# Mutations in a minibinder against a UPF0033 domain-containing protein

The target was a UPF0033 domain-containing protein from Cyanobacteriota.

Target sequence: MSQATERILLDLRGTPCPINFVRTKLKLSQMGPGQVLEVWLDEGEPVEQVPHSLELEGYTEQSLQSLQEESAYCLTITVPAQAPQRA

Starting binder sequence: SLIDMLRQFAPGHAFIRRMLRIAEDVRGLSDREIAREIVRRARRRGEGRQARMLVQFLLEQMQ

A model of the two together, with the target as the first chain:
Amino acid sequence: MSQATERILLDLRGTPCPINFVRTKLKLSQMGPGQVLEVWLDEGEPVEQVPHSLELEGYTEQSLQSLQEESAYCLTITVPAQAPQRA
Amino acid sequence: SLIDMLRQFAPGHAFIRRMLRIAEDVRGLSDREIAREIVRRARRRGEGRQARMLVQFLLEQMQ
Repeated sequence: MSQATERILLDLRGTPCPINFVRTKLKLSQMGPGQVLEVWLDEGEPVEQVPHSLELEGYTEQSLQSLQEESAYCLTITVPAQAPQRA
Repeated sequence: SLIDMLRQFAPGHAFIRRMLRIAEDVRGLSDREIAREIVRRARRRGEGRQARMLVQFLLEQMQ
């Protein structure tokens, strides 16, 4: 437990766009620098749109991994040391 | 306000930007009336369900 990077899980399978993006951004805003959010997203529009929208918001430290047995994807986002700003 | 919430999420999402444009057209109305107008106009693009879910969620967050 204490040996792992702090990870928070947000399961958004079954959650449509753009609610999945809004929920992800809200969760990230509650987290601090260096914390990692793991988001489970359905294939298709969710996995294409959520990472893109977050990148536009300045969340550029991401990785994406297929959860083949789940028909889903695991998006990992690390909160940057400086608050993201796009406006 | 509903407009403030929409502005918070619009930079990253084109659909939310479209909903914000509608809200700004009718910004003199109450939040509930703006939400209703957003859904009504979004139906013209086939986006009524998404719009309803968005505005309901955002209004919920404002409580």

All structures and binding effects described here were computed, not measured.

## G12S

G12S, in the binder's first helix, was predicted to be deleterious, and the starting design remained the incumbent, the best design so far. G12 had formed backbone hydrogen bonds with target S53 and E57. So close an approach to a target helix may have left little room for a hydroxyl group, but the variant could not be placed reliably enough to confirm this.

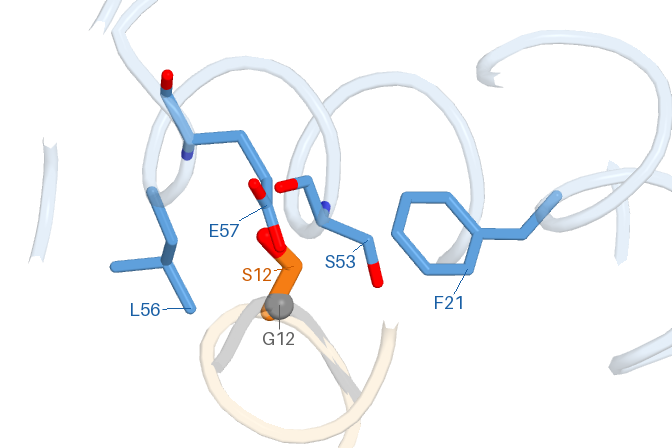
G12S laid onto the earlier design's pose, with the old residue in gray, the new side chain in orange and target F21, S53, L56 and E57 in blue. Each close-up shows one of several predicted models, with close polar atoms joined by dashes; some don't hold up in repeat predictions, and the text doesn't count them.

## P11R

Predicted affinity increased with P11R, also in helix 1, and this variant became the incumbent. The proline had only grazed target L56 and E57, whereas arginine lay against E57 and A87. A long, positive side chain plausibly suited the acidic E57, and removing proline may also have relaxed the helix.

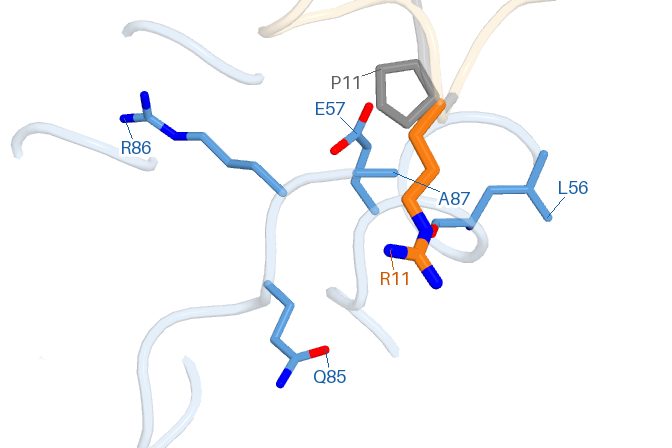
P11R with target L56, E57, Q85, R86 and A87.

## Q8Y

The helix 1 mutation Q8Y was predicted to be neutral and was not retained. Tyrosine preserved the backbone hydrogen bond to target K25 and added packing against K25 and Q85, but binder F9 lost contact with target L26. The gain and the loss may have cancelled.

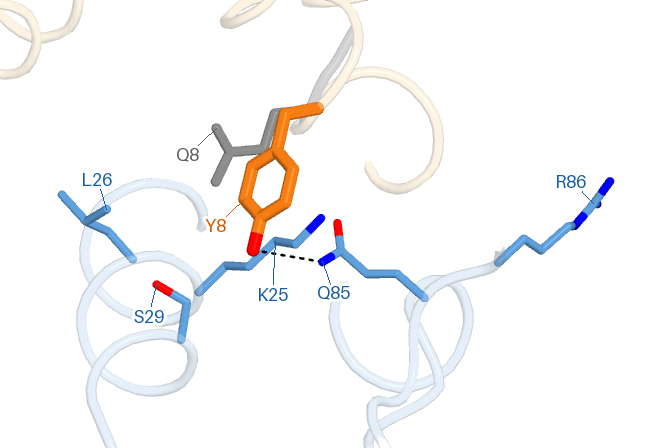
Q8Y with target K25, L26, S29, Q85 and R86.

## F9S+M53Y

F9S+M53Y, altering helices 1 and 4, was computed to be strongly unfavorable and was discarded. In the incumbent, F9 nestled among target F21, V22, K25 and L26, while M53 touched target P16. No dependable bound arrangement emerged for the variant. Replacing a large nonpolar ring with serine was a plausible cause, although the effects of the two mutations could not be separated.

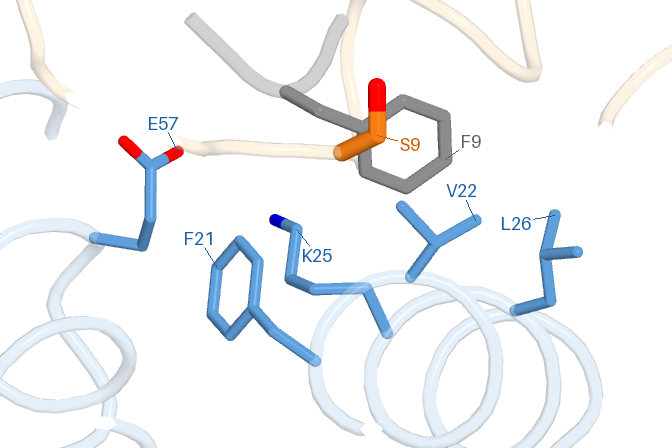
F9S with target F21, V22, K25, L26 and E57.

## Q50R

Q50R, in helix 4, was predicted to be beneficial and joined P11R in the incumbent. Glutamine had made no persistent contact with the target. Arginine rested against target P18 and formed a salt bridge with E45, suggesting that both its aliphatic stem and its charged tip were useful.

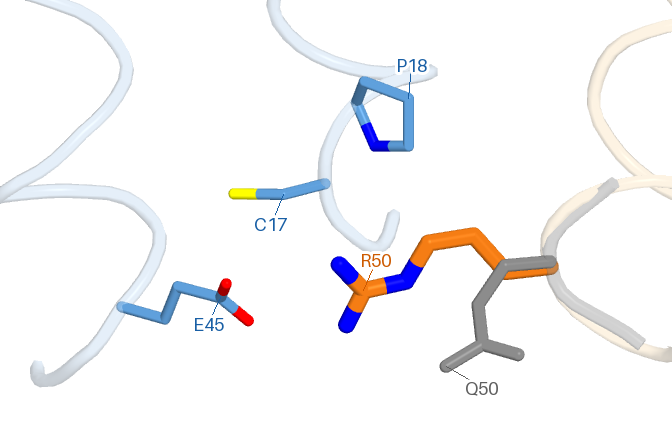
Q50R with target C17, P18 and E45.

## G12A

With G12A, predicted affinity decreased, so the incumbent stood. Alanine contacted target F21, S53, L56 and E57 and kept the backbone hydrogen bond to S53, but not that to E57. Binder R11 came near the like-charged target R86, and binder M53 replaced F57 against target I19. In this background, the lost bond and the repulsion may have outweighed the added packing.

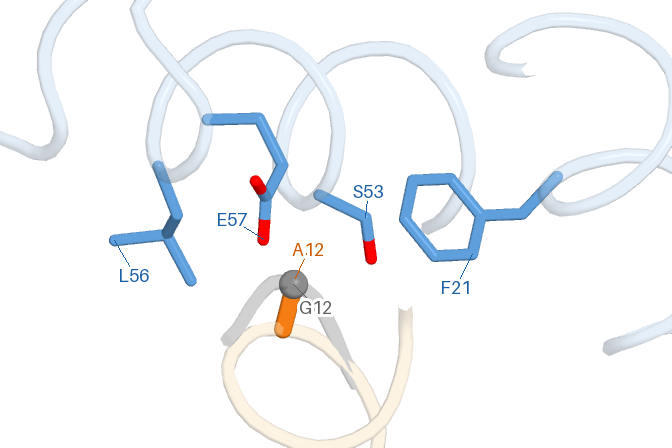
G12A with target F21, S53, L56 and E57.

## G12S on the P11R+Q50R background

G12S, now made alongside both new arginines, was again computed to be unfavorable and was dropped. Serine lost glycine's backbone hydrogen bonds and found no stable partner. Binder R50 exchanged target P18 and the E45 salt bridge for P16 and a hydrogen bond to the C17 backbone. Binder I16 left target F21, while binder M5 reached target L26. A small polar addition thus appeared to disturb contacts well beyond its own site.

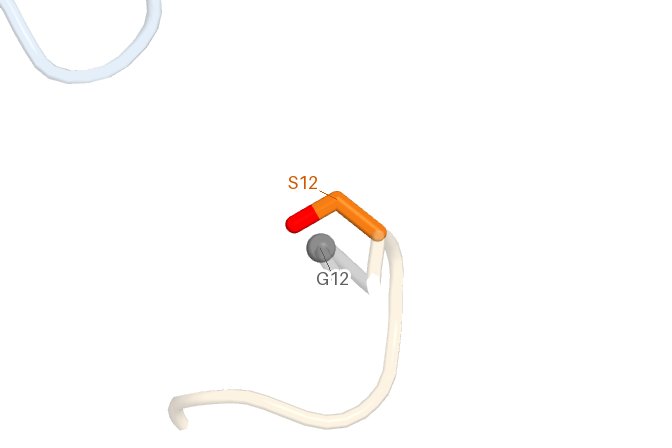
G12S with the old binder laid onto the new pose and no target residue close enough to be drawn.

## F9G+L54F

Predicted affinity decreased sharply for F9G+L54F, which was rejected. Glycine retained none of the contacts of F9, position 54 in helix 4 switched from target I19 to V22, and the binder adopted a different pose. Loss of the F9 ring probably removed an anchor, but this pair did not isolate either mutation.

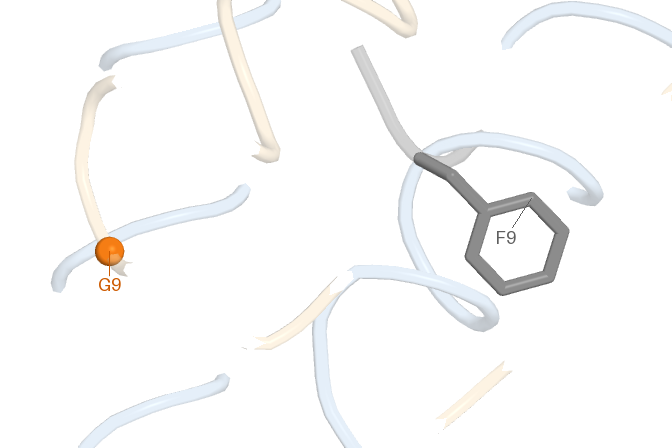
F9G with the old binder laid onto the new pose and no target residue near enough to appear.

## F9E

F9E alone was predicted to be strongly deleterious and was not kept. Glutamate formed a salt bridge with target K25 and still touched V22, but gave up F21 and L26. The pose shifted, breaking the backbone hydrogen bonds of binder Q8 and G12, while R50 gained contacts with target P16, C17 and I19. An ion pair was apparently a poor substitute for an aromatic ring on this largely hydrophobic patch.

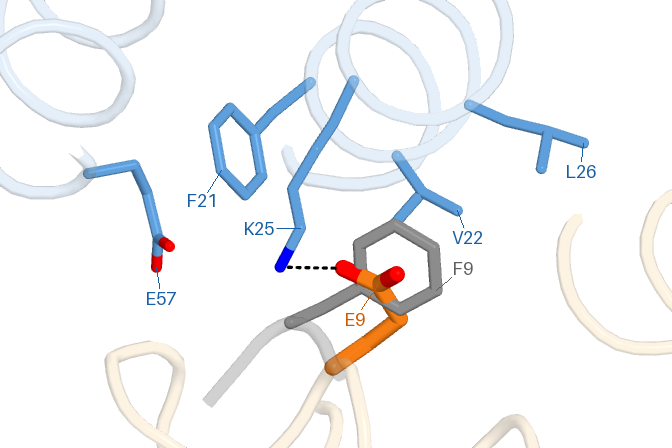
F9E with target F21, V22, K25, L26 and E57.

## I16M

I16M, in helix 2, was computed to be highly unfavorable, leaving the incumbent unchanged. Isoleucine had sat against target P18 and F21, whereas methionine met P18 and V22. Binder R50 traded target P18 for a hydrogen bond to the C17 backbone, binder L54 gained target V22, and binder F57 lost target I19. Since both side chains are hydrophobic, the branched shape of isoleucine may have been what mattered.

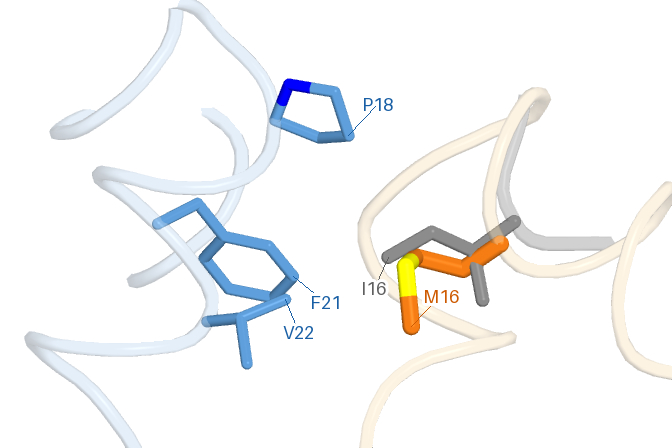
I16M with target P18, F21 and V22.

## R7W

Predicted affinity decreased with R7W in helix 1, and the arginine was retained. Neither residue engaged the target consistently, so the contacts did not explain the result.

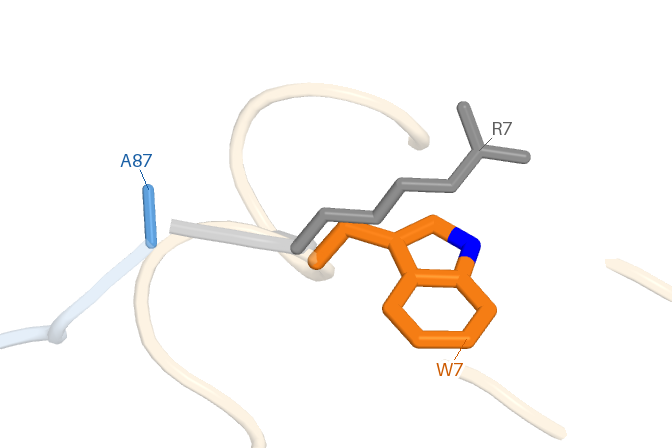
R7W with target A87.

## R50Y

The R50Y variant was predicted to be strongly deleterious and was set aside. Tyrosine leaned on target P16 in place of P18 and could not form the salt bridge with E45. Target I19 also passed from binder F57 to M53. Together with Q50R, this suggested that the position benefited from a positive charge within reach of E45, which neither glutamine nor tyrosine supplied.

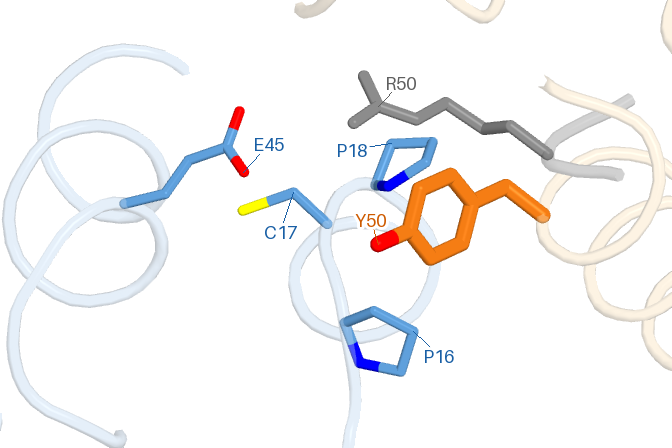
R50Y with target P16, C17, P18 and E45.

## F57W

In helix 4, F57W was computed to be unfavorable and was not adopted. Tryptophan met the same target residues as phenylalanine, namely I19, V22, R23 and L26, while binder Q61 lost its contact with L26. The larger ring gained no new partner and may have crowded its surroundings.

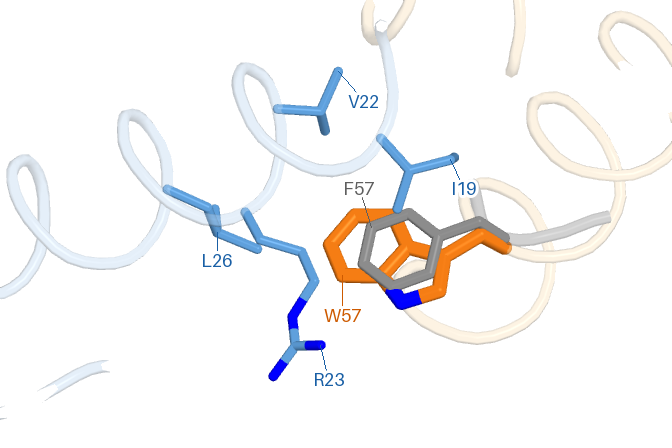
F57W with target I19, V22, R23 and L26.

## Q8W+F9R

Q8W+F9R brought a large decrease in predicted affinity and was discarded. The incumbent's Q8 had made a backbone hydrogen bond with target K25, beside the patch covered by binder F9, but the variant's placement was too uncertain to assign contacts. Arginine would be expected to suit neither that nonpolar surface nor the positive K25, although the tryptophan may also have contributed.

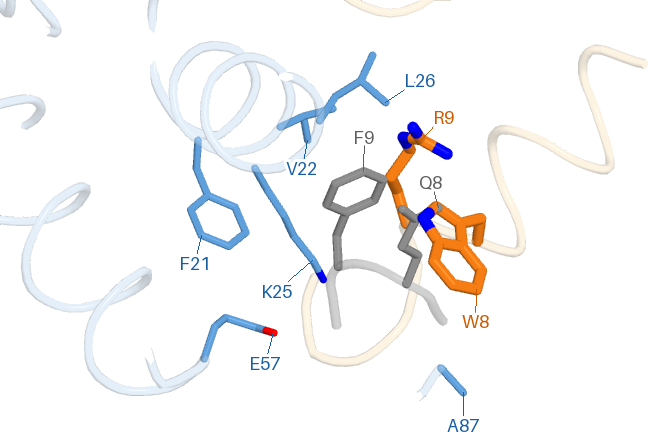
Q8W+F9R with target F21, V22, K25, L26, E57 and A87.

## G12A+L54F

G12A+L54F was predicted to be beneficial, and both mutations entered the incumbent. A12 again contacted target F21, S53, L56 and E57, keeping the backbone hydrogen bond to S53 only. Where L54 had touched target I19, F54 lay against P18 and V22, while binder F57 lost target L26.

G12A alone had been deleterious on the same incumbent, so adding L54F reversed its outcome. The larger ring may have seated the binder in a way that accommodated alanine. Because L54F was never made alone, it remained unclear whether the mutations cooperated or phenylalanine simply outweighed a cost of alanine.

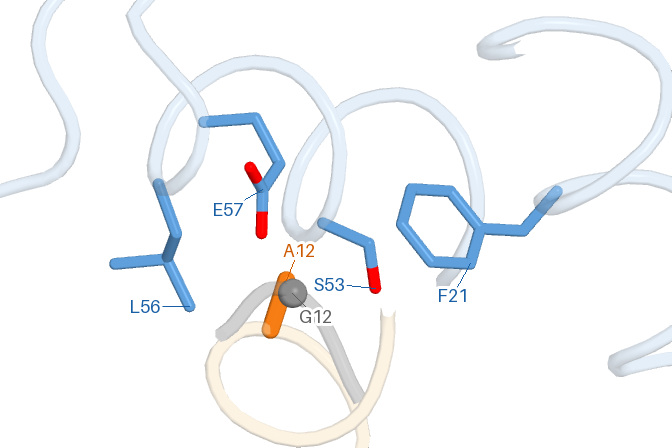
G12A with target F21, S53, L56 and E57.

## F9L+R11I

F9L+R11I was computed to be strongly unfavorable and was not carried forward. Leucine reached target V22 and K25 but not F21 or L26, and binder A12 also lost F21. R11 had hydrogen-bonded to the backbones of target L56 and A87 and rested against R86 and A87, whereas isoleucine merely brushed E57. Both mutations removed contacts, so the decrease could not be assigned to either.

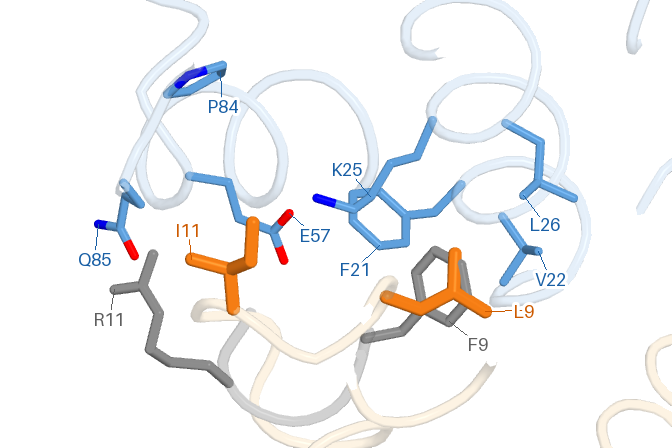
F9L+R11I with target F21, V22, K25, L26, E57, P84 and Q85.

## F9D

Predicted affinity decreased steeply with F9D, and the incumbent stood. Aspartate held no lasting contact with the target, abandoning F21, V22, K25 and L26, and the binder took up a different pose. As with glutamate, a charged side chain seemed unable to replace the ring's hydrophobic packing.

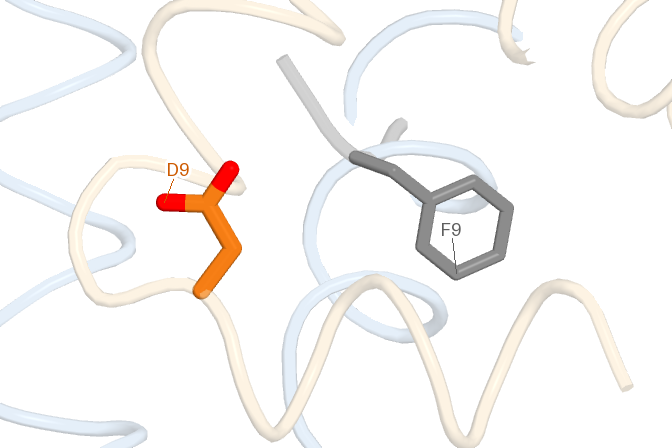
F9D with the old binder laid onto the new pose and no target residue within drawing distance.

## The final design and what the predictions favored

The best design overall carried P11R+G12A+Q50R+L54F. Its predicted affinity was far greater than that of the starting binder, and its interface was modelled with confidence.

Final binder sequence: SLIDMLRQFARAHAFIRRMLRIAEDVRGLSDREIAREIVRRARRRGEGRRARMFVQFLLEQMQ

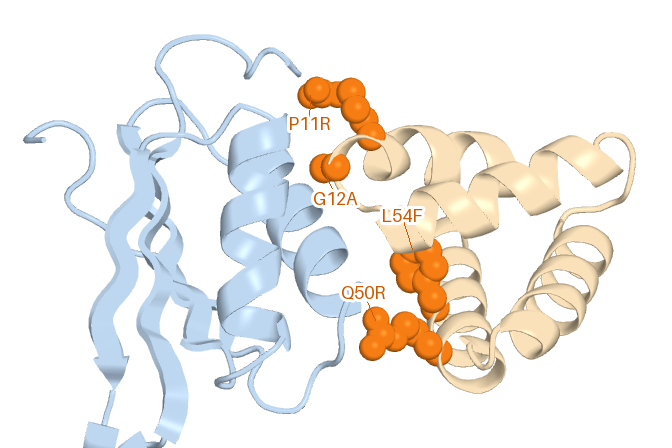
The whole final complex, with the target in pale blue, the binder in pale orange and the side chains that differ from the start as orange spheres.

The predictions favored a closely fitted hydrophobic face over the target stretch from P16 to L26. Phenylalanine at binder position 9 appeared central, covering target F21, V22, K25 and L26, and every variant lacking it fared far worse. Isoleucine was preferred to methionine at position 16, and phenylalanine to tryptophan at 57. Phenylalanine at 54, against target P18 and V22, was favored together with alanine at 12. Binder H13 and F15 also covered target P18, with H13 hydrogen-bonding to Q49, and binder M53 met target P16, but none of these binder positions was varied alone.

Around this face, the predictions favored arginine at binder position 50, paired with target E45, and at 11, reaching target L56 and the C-terminal residues. They argued against charged or smaller residues at 9, serine at 12, alanine at 12 without F54, tyrosine at 50 and tryptophan at 7. New contacts did not by themselves raise predicted affinity, particularly when established packing or hydrogen bonds were lost in exchange.